A lone lysine stands out in this helical site, among neighbors that are otherwise hydrophobic or polar and mostly uncharged. The target is protein O-mannosyl-transferase TMTC2-like from Clupeocephala, possibly just one domain of it, and the binder was a nanobody (VHH).

Target sequence: MAQKAAELDSSESDVLFSAAHMLRQASLNEAVERYYGKAADLRPDHPAALMNLGVILHLNGKLKEAESNYLRVLQLKPDLITQSNLHKLWNVMQKQGLRASGT

Starting nanobody: QLQLVESGGGLVQAGGSLRLSCTASGRTYAMGWFRQGPGKEREFVASISRDGGSTYYADSVKGRFTISRDNAKNTLYLQMNSLKSEDTAVYYCAKGPLDLGVGLLSLGFLYDVWGKGTRVTVSS

Backbone model:
Amino acid sequence: MAQKAAELDSSESDVLFSAAHMLRQASLNEAVERYYGKAADLRPDHPAALMNLGVILHLNGKLKEAESNYLRVLQLKPDLITQSNLHKLWNVMQKQGLRASGT
Amino acid sequence: QLQLVESGGGLVQAGGSLRLSCTASGRTYAMGWFRQGPGKEREFVASISRDGGSTYYADSVKGRFTISRDNAKNTLYLQMNSLKSEDTAVYYCAKGPLDLGVGLLSLGFLYDVWGKGTRVTVSS
């Protein structure tokens, strides 16, 4: 009986620890996104600011917003890094049904 | 499925040199070196763009360490010269899922695959 209760407590503790870790990581990602969002707002036609925000949005799963930033970079200047990342973004969007394949 | 394997760590006297290597089993983009000293958090050391044209260094290693890569061998290098006791750490190779510009190269959370690490000990 005590052994079973200790196992339940340990299992609950492991779940709570894992959840707390995931929430901290999500908080850091969100804060970084806000920081880069503000940087892009201060410099709305700055290719590096737009590309950096695009990458952060891409990794945070905000795929349409990331696309908008990458396309704006390419409208302002040629950029091989942005082209490479946009191509990867389009593949992810296609797999998620957010972009039509071959149509 | 992609794996990163570091090698080249060891014991070296202060002022000495070591060269670390990291071989990737698949396609890589931006890559970097990070380290964790005894009782410390993991910290950024150096990073390099996919084509090797852009590099970035932590201030503590600038001028002493050189990051490079050989894409034909799918290998990342860290040449460490003028080693100090403060350089004692486990060194980790890491890669990101995207190409990264200079402003993002030092952000560890952007790197999604990590090696197991290679230990460097610098004796006085």

All structures here were computed, and their effects on binding are predictions that no experiment has checked. Numbering runs sequentially along each chain, with no antibody scheme. Each trial edited the template, meaning the best design so far, and every edit refers to the nanobody.

## Trial 1: Y29E/L104N

Y29E in CDR1, paired with L104N in CDR3, came out about level with the starting design in the prediction. Glu29 lay against target Lys88 in a salt bridge, and Asn104 made a backbone hydrogen bond to target Tyr36. The start had no reliable pose for comparison, and it remained the template.

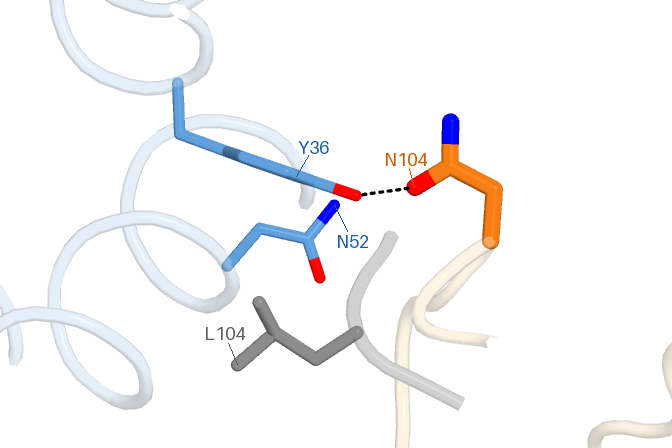
Overlay of L104N near target Tyr36 and Asn52, with the old side chain gray, the new one orange and target residues blue. Only one of the repeated predictions is pictured each time, with dashes for its possible hydrogen bonds; only those that persist from model to model count as bonds in the text.

## Trial 2: D99L/L104I

D99L/L104I underperformed the template in silico. The pair removed a negative charge from CDR3 and changed the branching of a hydrophobic side chain. Neither design could be placed reliably on the target, so contacts offered no explanation.

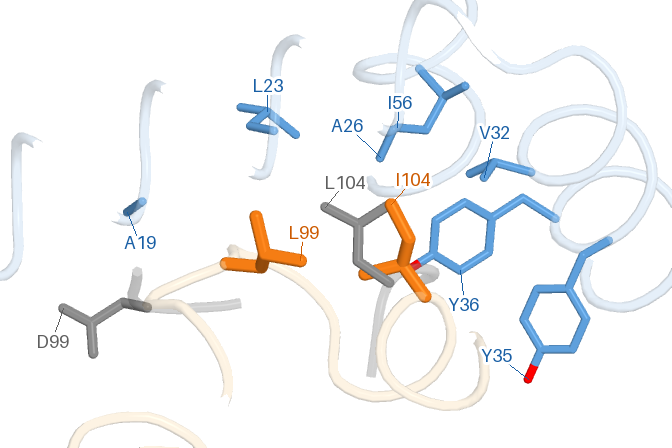
Overlay of D99L/L104I, with target residues including Val32, Tyr35, Tyr36 and Ile56.

## Trial 3: L98E

With L98E, which put an acid in place of a CDR3 leucine, the design came out behind in the prediction. Losing hydrophobic surface may have been the cost, though the pose was uncertain both before and after.

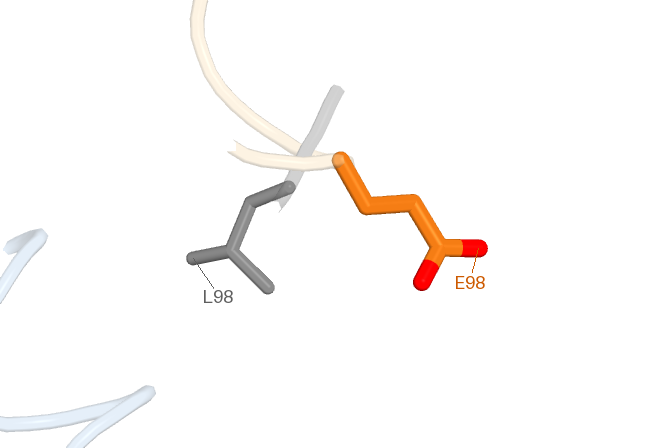
Overlay of L98E, with no target residue near enough to draw.

## Trial 4: L98T/D99H

L98T/D99H underperformed in silico, again without a dependable pose on either side. Threonine, like glutamate, was more polar than the leucine it replaced, but its effect could not be separated from that of the histidine.

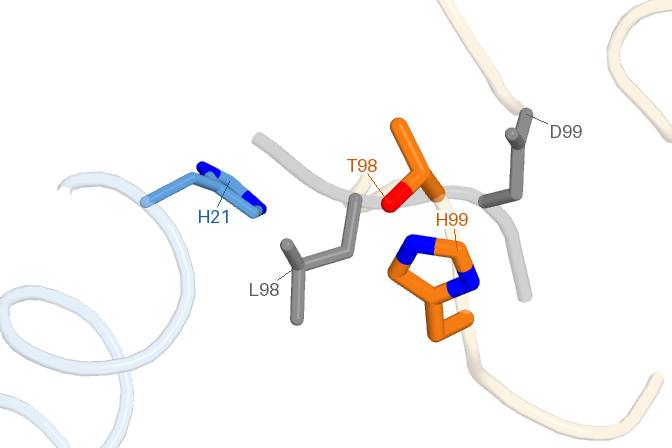
Overlay of L98T/D99H beside target His21.

## Trial 5: P97E

P97E, near the start of CDR3, left the prediction essentially unchanged. Exchanging a rigid ring for a flexible acid did not settle where the nanobody sat, and the template kept its proline.

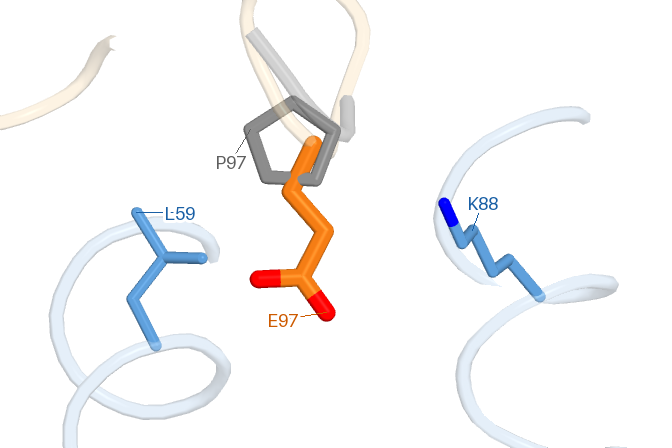
P97E with target Leu59 and Lys88.

## Trial 6: S106G

S106G removed a small polar side chain from CDR3 and outperformed the template in silico, so it was carried forward. The nanobody now had a credible pose, although Gly106 itself made no consistent contact with the target. Glycine allows backbone angles that serine disfavors, so it may have helped the loop present its other residues.

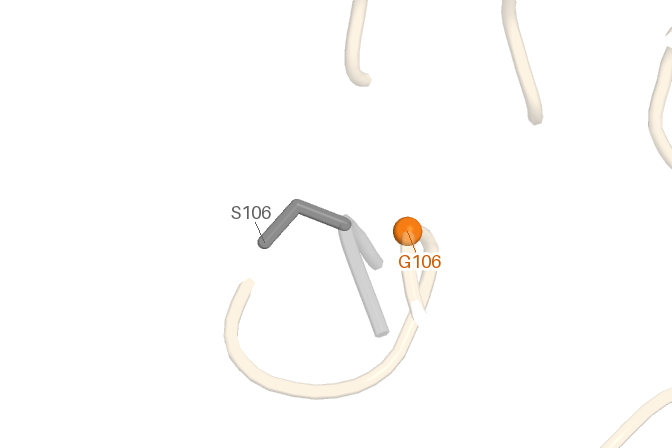
S106G, with no target residue within drawing range.

## Trial 7: Y29R/G103A

Y29R/G103A came out far behind in the prediction. In the template, Tyr29 rested against target Lys88 and Gly103 made a backbone hydrogen bond to target Tyr36, whereas the variant lacked a reliable pose. Arginine may have repelled the lysine, or alanine's methyl group may have crowded the loop. Either could account for the loss.

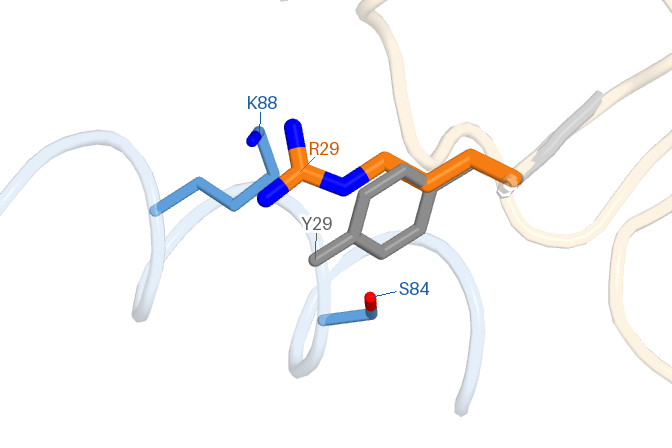
Overlay of Y29R near target Ser84 and Lys88.

## Trial 8: D99F

On its own, D99F underperformed by a wide margin in silico. Asp99 had fitted against target Ile81 and made a backbone hydrogen bond to target Asn85, and with phenylalanine the pose became uncertain. A backbone bond can still depend on the side chain, and the bulky ring plausibly kept this stretch of loop from seating.

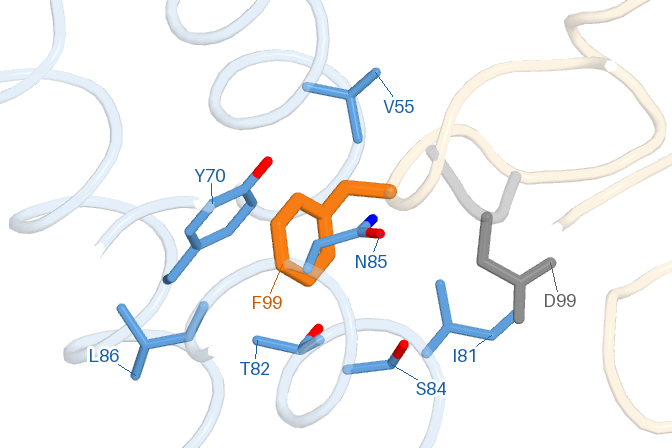
Overlay of D99F among target residues including Val55, Tyr70, Ile81 and Asn85.

## Trial 9: Y29D/D51S

Y29D, together with D51S in CDR2, came out ahead in the prediction, and both edits entered the template. Where Tyr29 had only leaned on target Lys88, Asp29 formed a salt bridge with it. Asp51 had grazed target Leu80, while Ser51 had no lasting contact. The new charge pair was the more obvious explanation, but neither edit was tested alone.

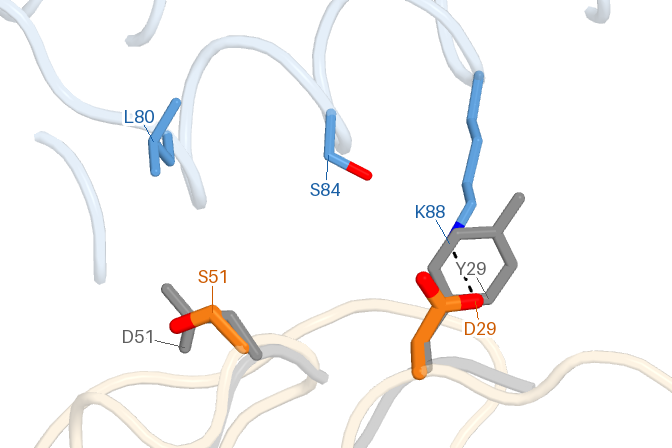
Y29D/D51S with target Leu80, Ser84 and Lys88.

## Trial 10: L98Y/D99S

With L98Y/D99S, the design fell far behind in the prediction and could no longer be placed reliably. Leu98 had nestled among target Val55, His58, Leu59, Asn85 and Lys88, a niche that may not accommodate a longer, rigid tyrosine. Serine could also have disturbed Asp99's contacts with target Ile81 and Asn85.

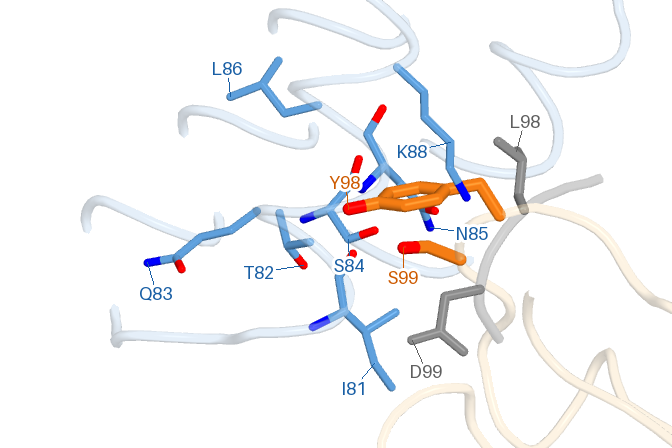
Overlay of L98Y/D99S, with target residues including Ile81, Ser84, Asn85 and Lys88.

## Trial 11: D29E/V102T

D29E/V102T lengthened the CDR1 acid and added a hydroxyl to CDR3, and it underperformed in silico. Glu29 kept the salt bridge and also lay along target Lys88. Thr102 brushed target Ala48 and Asn52, where valine had made no regular contact, and binder Phe109 gained packing against target Asn29 and Leu59. These added contacts did not explain the decline, a reminder that touching more of the target need not improve predicted binding.

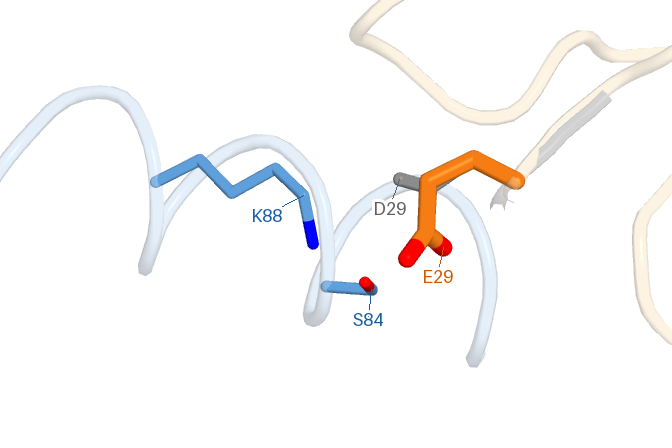
D29E beside target Ser84 and Lys88.

## Trial 12: L98F/D99M

L98F/D99M underperformed heavily in silico. No dependable pose remained to support Leu98's former packing around target Leu59 or Asp99's contacts with target Ile81 and Asn85. Both replacements were hydrophobic, which suggested that this segment needed a particular shape, or its acid, more than extra greasy surface.

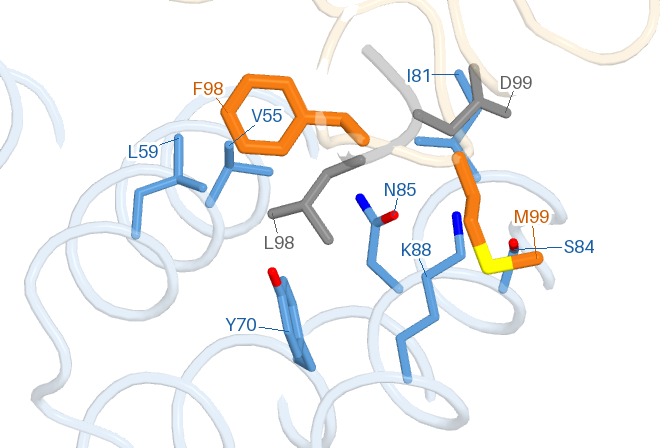
Overlay of L98F/D99M, with target residues including Val55, Leu59, Ile81 and Asn85.

## Trial 13: G101M

G101M, in the middle of CDR3, came out far behind in the prediction. Gly101 had lightly touched target Met51 and Ile81, and methionine left the nanobody without a clear placement. Those hydrophobic neighbors were chemically compatible with it, so the likelier problem was too little room or an altered loop shape.

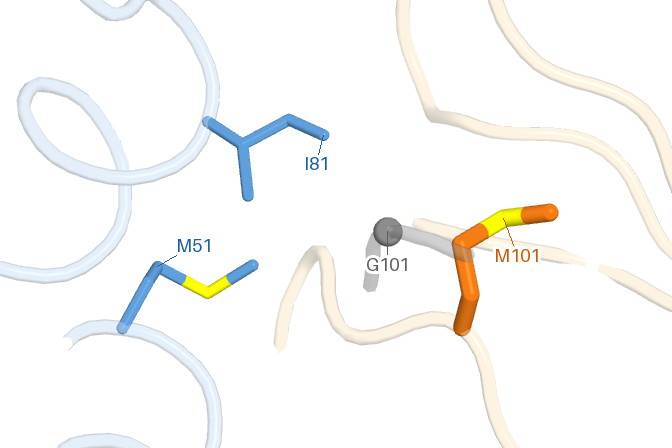
Overlay of G101M near target Met51 and Ile81.

## Trial 14: G101P/V102E

The double edit G101P/V102E outperformed the template in silico and was kept. Pro101 sat against target Met51 and Asn52, replacing glycine's glancing contacts, while Glu102, like valine before it, had no stable partner. Elsewhere, binder Phe109 picked up target Leu28, and binder Leu98 lost its packing with target Val55. Proline may have supplied compact hydrophobic surface while steadying the loop, though glutamate's share remained unknown.

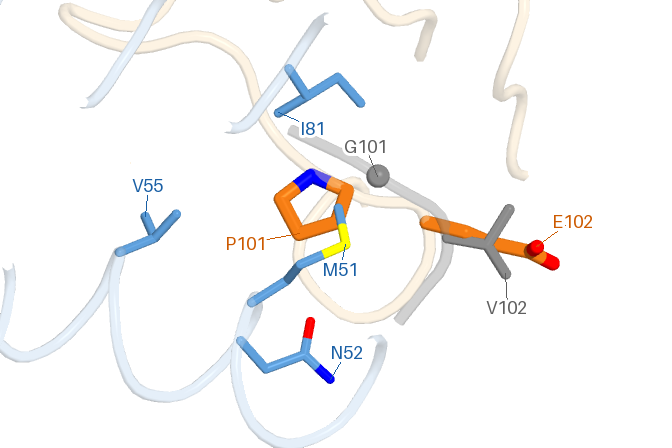
G101P/V102E with target Met51, Asn52, Val55 and Ile81.

## Trial 15: P101Y

P101Y put the design far behind in the prediction. Tyrosine still reached target Met51, but traded target Asn52 for Ala48. Because Glu102 stayed in place, this trial isolated position 101, and it suggested that proline's small size or backbone restraint mattered more than simply reaching the methionine.

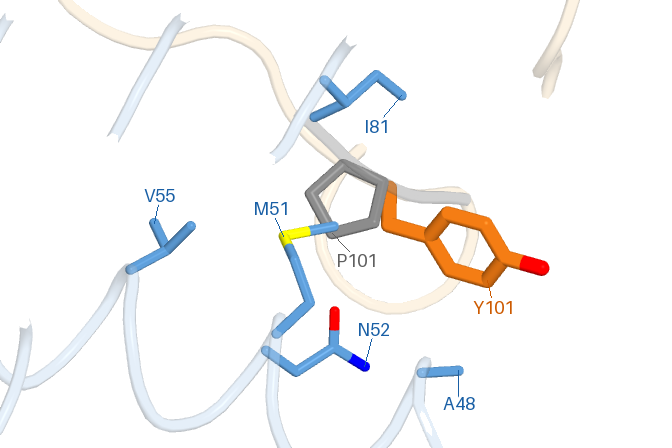
P101Y among target Ala48, Met51, Asn52, Val55 and Ile81.

## Trial 16: P101I/F109M

P101I, combined with F109M late in CDR3, underperformed sharply in silico. Ile101 met target Met51 and Ile81 but gave up Asn52. Met109 kept target Val32 and exchanged Leu28 for Asn29 and Ile56, while binder Leu104 lost its own contact with that isoleucine. Removing either ring could have loosened the fit, even though both positions stayed hydrophobic.

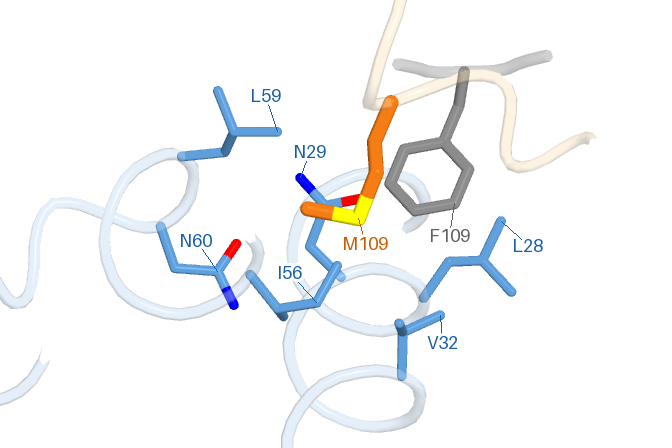
F109M with target residues including Leu28, Asn29, Val32 and Ile56.

## Trial 17: S49L/G103S

S49L in CDR2 and G103S in CDR3 together came out far behind in the prediction. Leu49 pressed against target Ile81, which serine had only skimmed. Ser103 made a hydrogen bond to target Asn52, replacing glycine's faint contacts with target Tyr36 and Asn52. These apparent gains did not explain the result, though added bulk may have strained the loop.

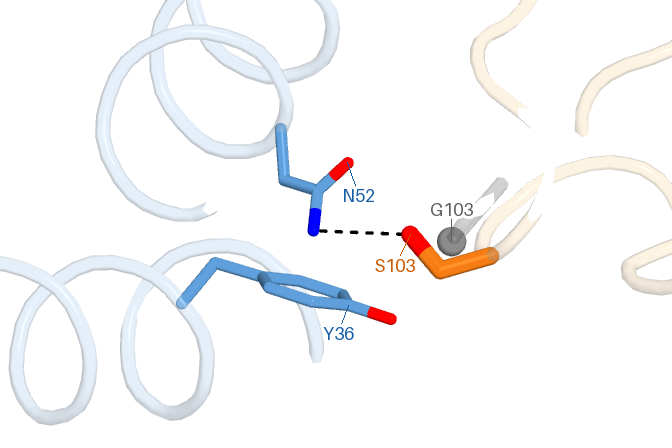
G103S beside target Tyr36 and Asn52.

## Trial 18: D29Q/L100T

D29Q/L100T underperformed the template greatly in silico. Neutral Gln29 lost the salt bridge and scarcely reached target Lys88, and Thr100 kept leucine's light touch on target Ile81 but not on Val55. The pose shifted, moving binder Phe109 from target Leu28 onto Ile56 and Leu59. Losing the charge pair was a plausible cause, but the threonine could have contributed.

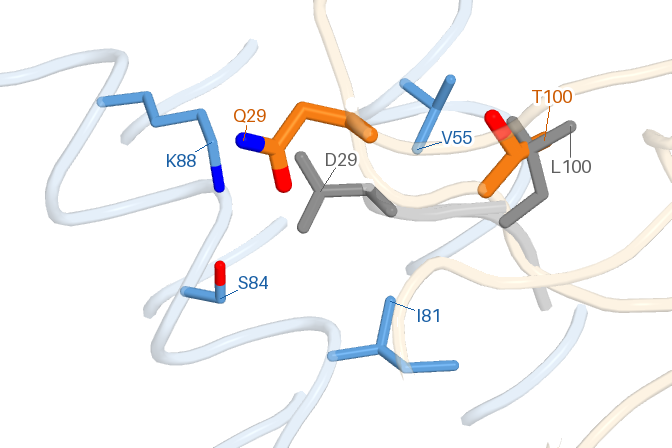
D29Q/L100T with target Val55, Ile81, Ser84 and Lys88.

## What the predictions favored

The best design came from trial 14 and carried Y29D/D51S/G101P/V102E/S106G. It came out far ahead of the start in the prediction, with a confidently modeled interface.

Final nanobody: QLQLVESGGGLVQAGGSLRLSCTASGRTDAMGWFRQGPGKEREFVASISRSGGSTYYADSVKGRFTISRDNAKNTLYLQMNSLKSEDTAVYYCAKGPLDLPEGLLGLGFLYDVWGKGTRVTVSS

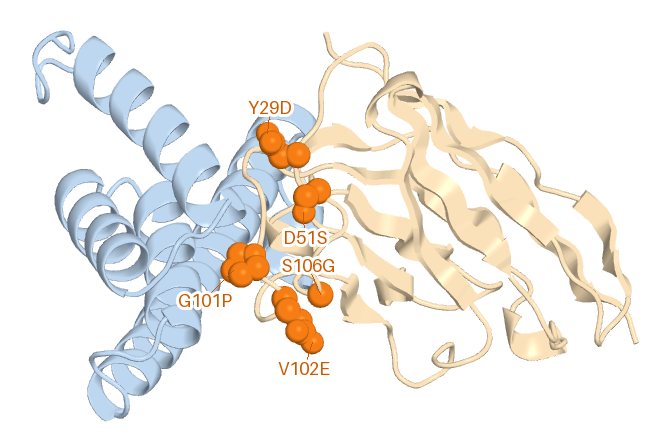
The final complex, with the target pale blue, the nanobody pale orange and side chains that differ from the start as orange spheres.

The predictions favored a binder that covered the helices with a largely hydrophobic CDR3. Binder Pro97 lay on target Leu59, and Leu98 fitted among target His58, Leu59, Asn85 and Lys88. Binder Leu104 spanned target Tyr36, Asn52, Val55 and Ile56, with Leu107 joining it on the tyrosine and Leu110 on the isoleucine. Binder Phe109 covered target Leu28 and Val32.

Around that packing, the models preferred a short acid at binder position 29 facing target Lys88, aspartate at 99 beside target Ile81 and Asn85, and proline at 101 against target Met51 and Asn52. Glycine was favored at 106 and apparently at 103, although the evidence for 103, as for 29 and 109, came only from paired edits.

The predictions argued against large side chains at binder positions 99 and 101 and an acid at 98. Less directly, they also disfavored threonine or aromatics at 98, a neutral or positive residue at 29, and any side chain at 103.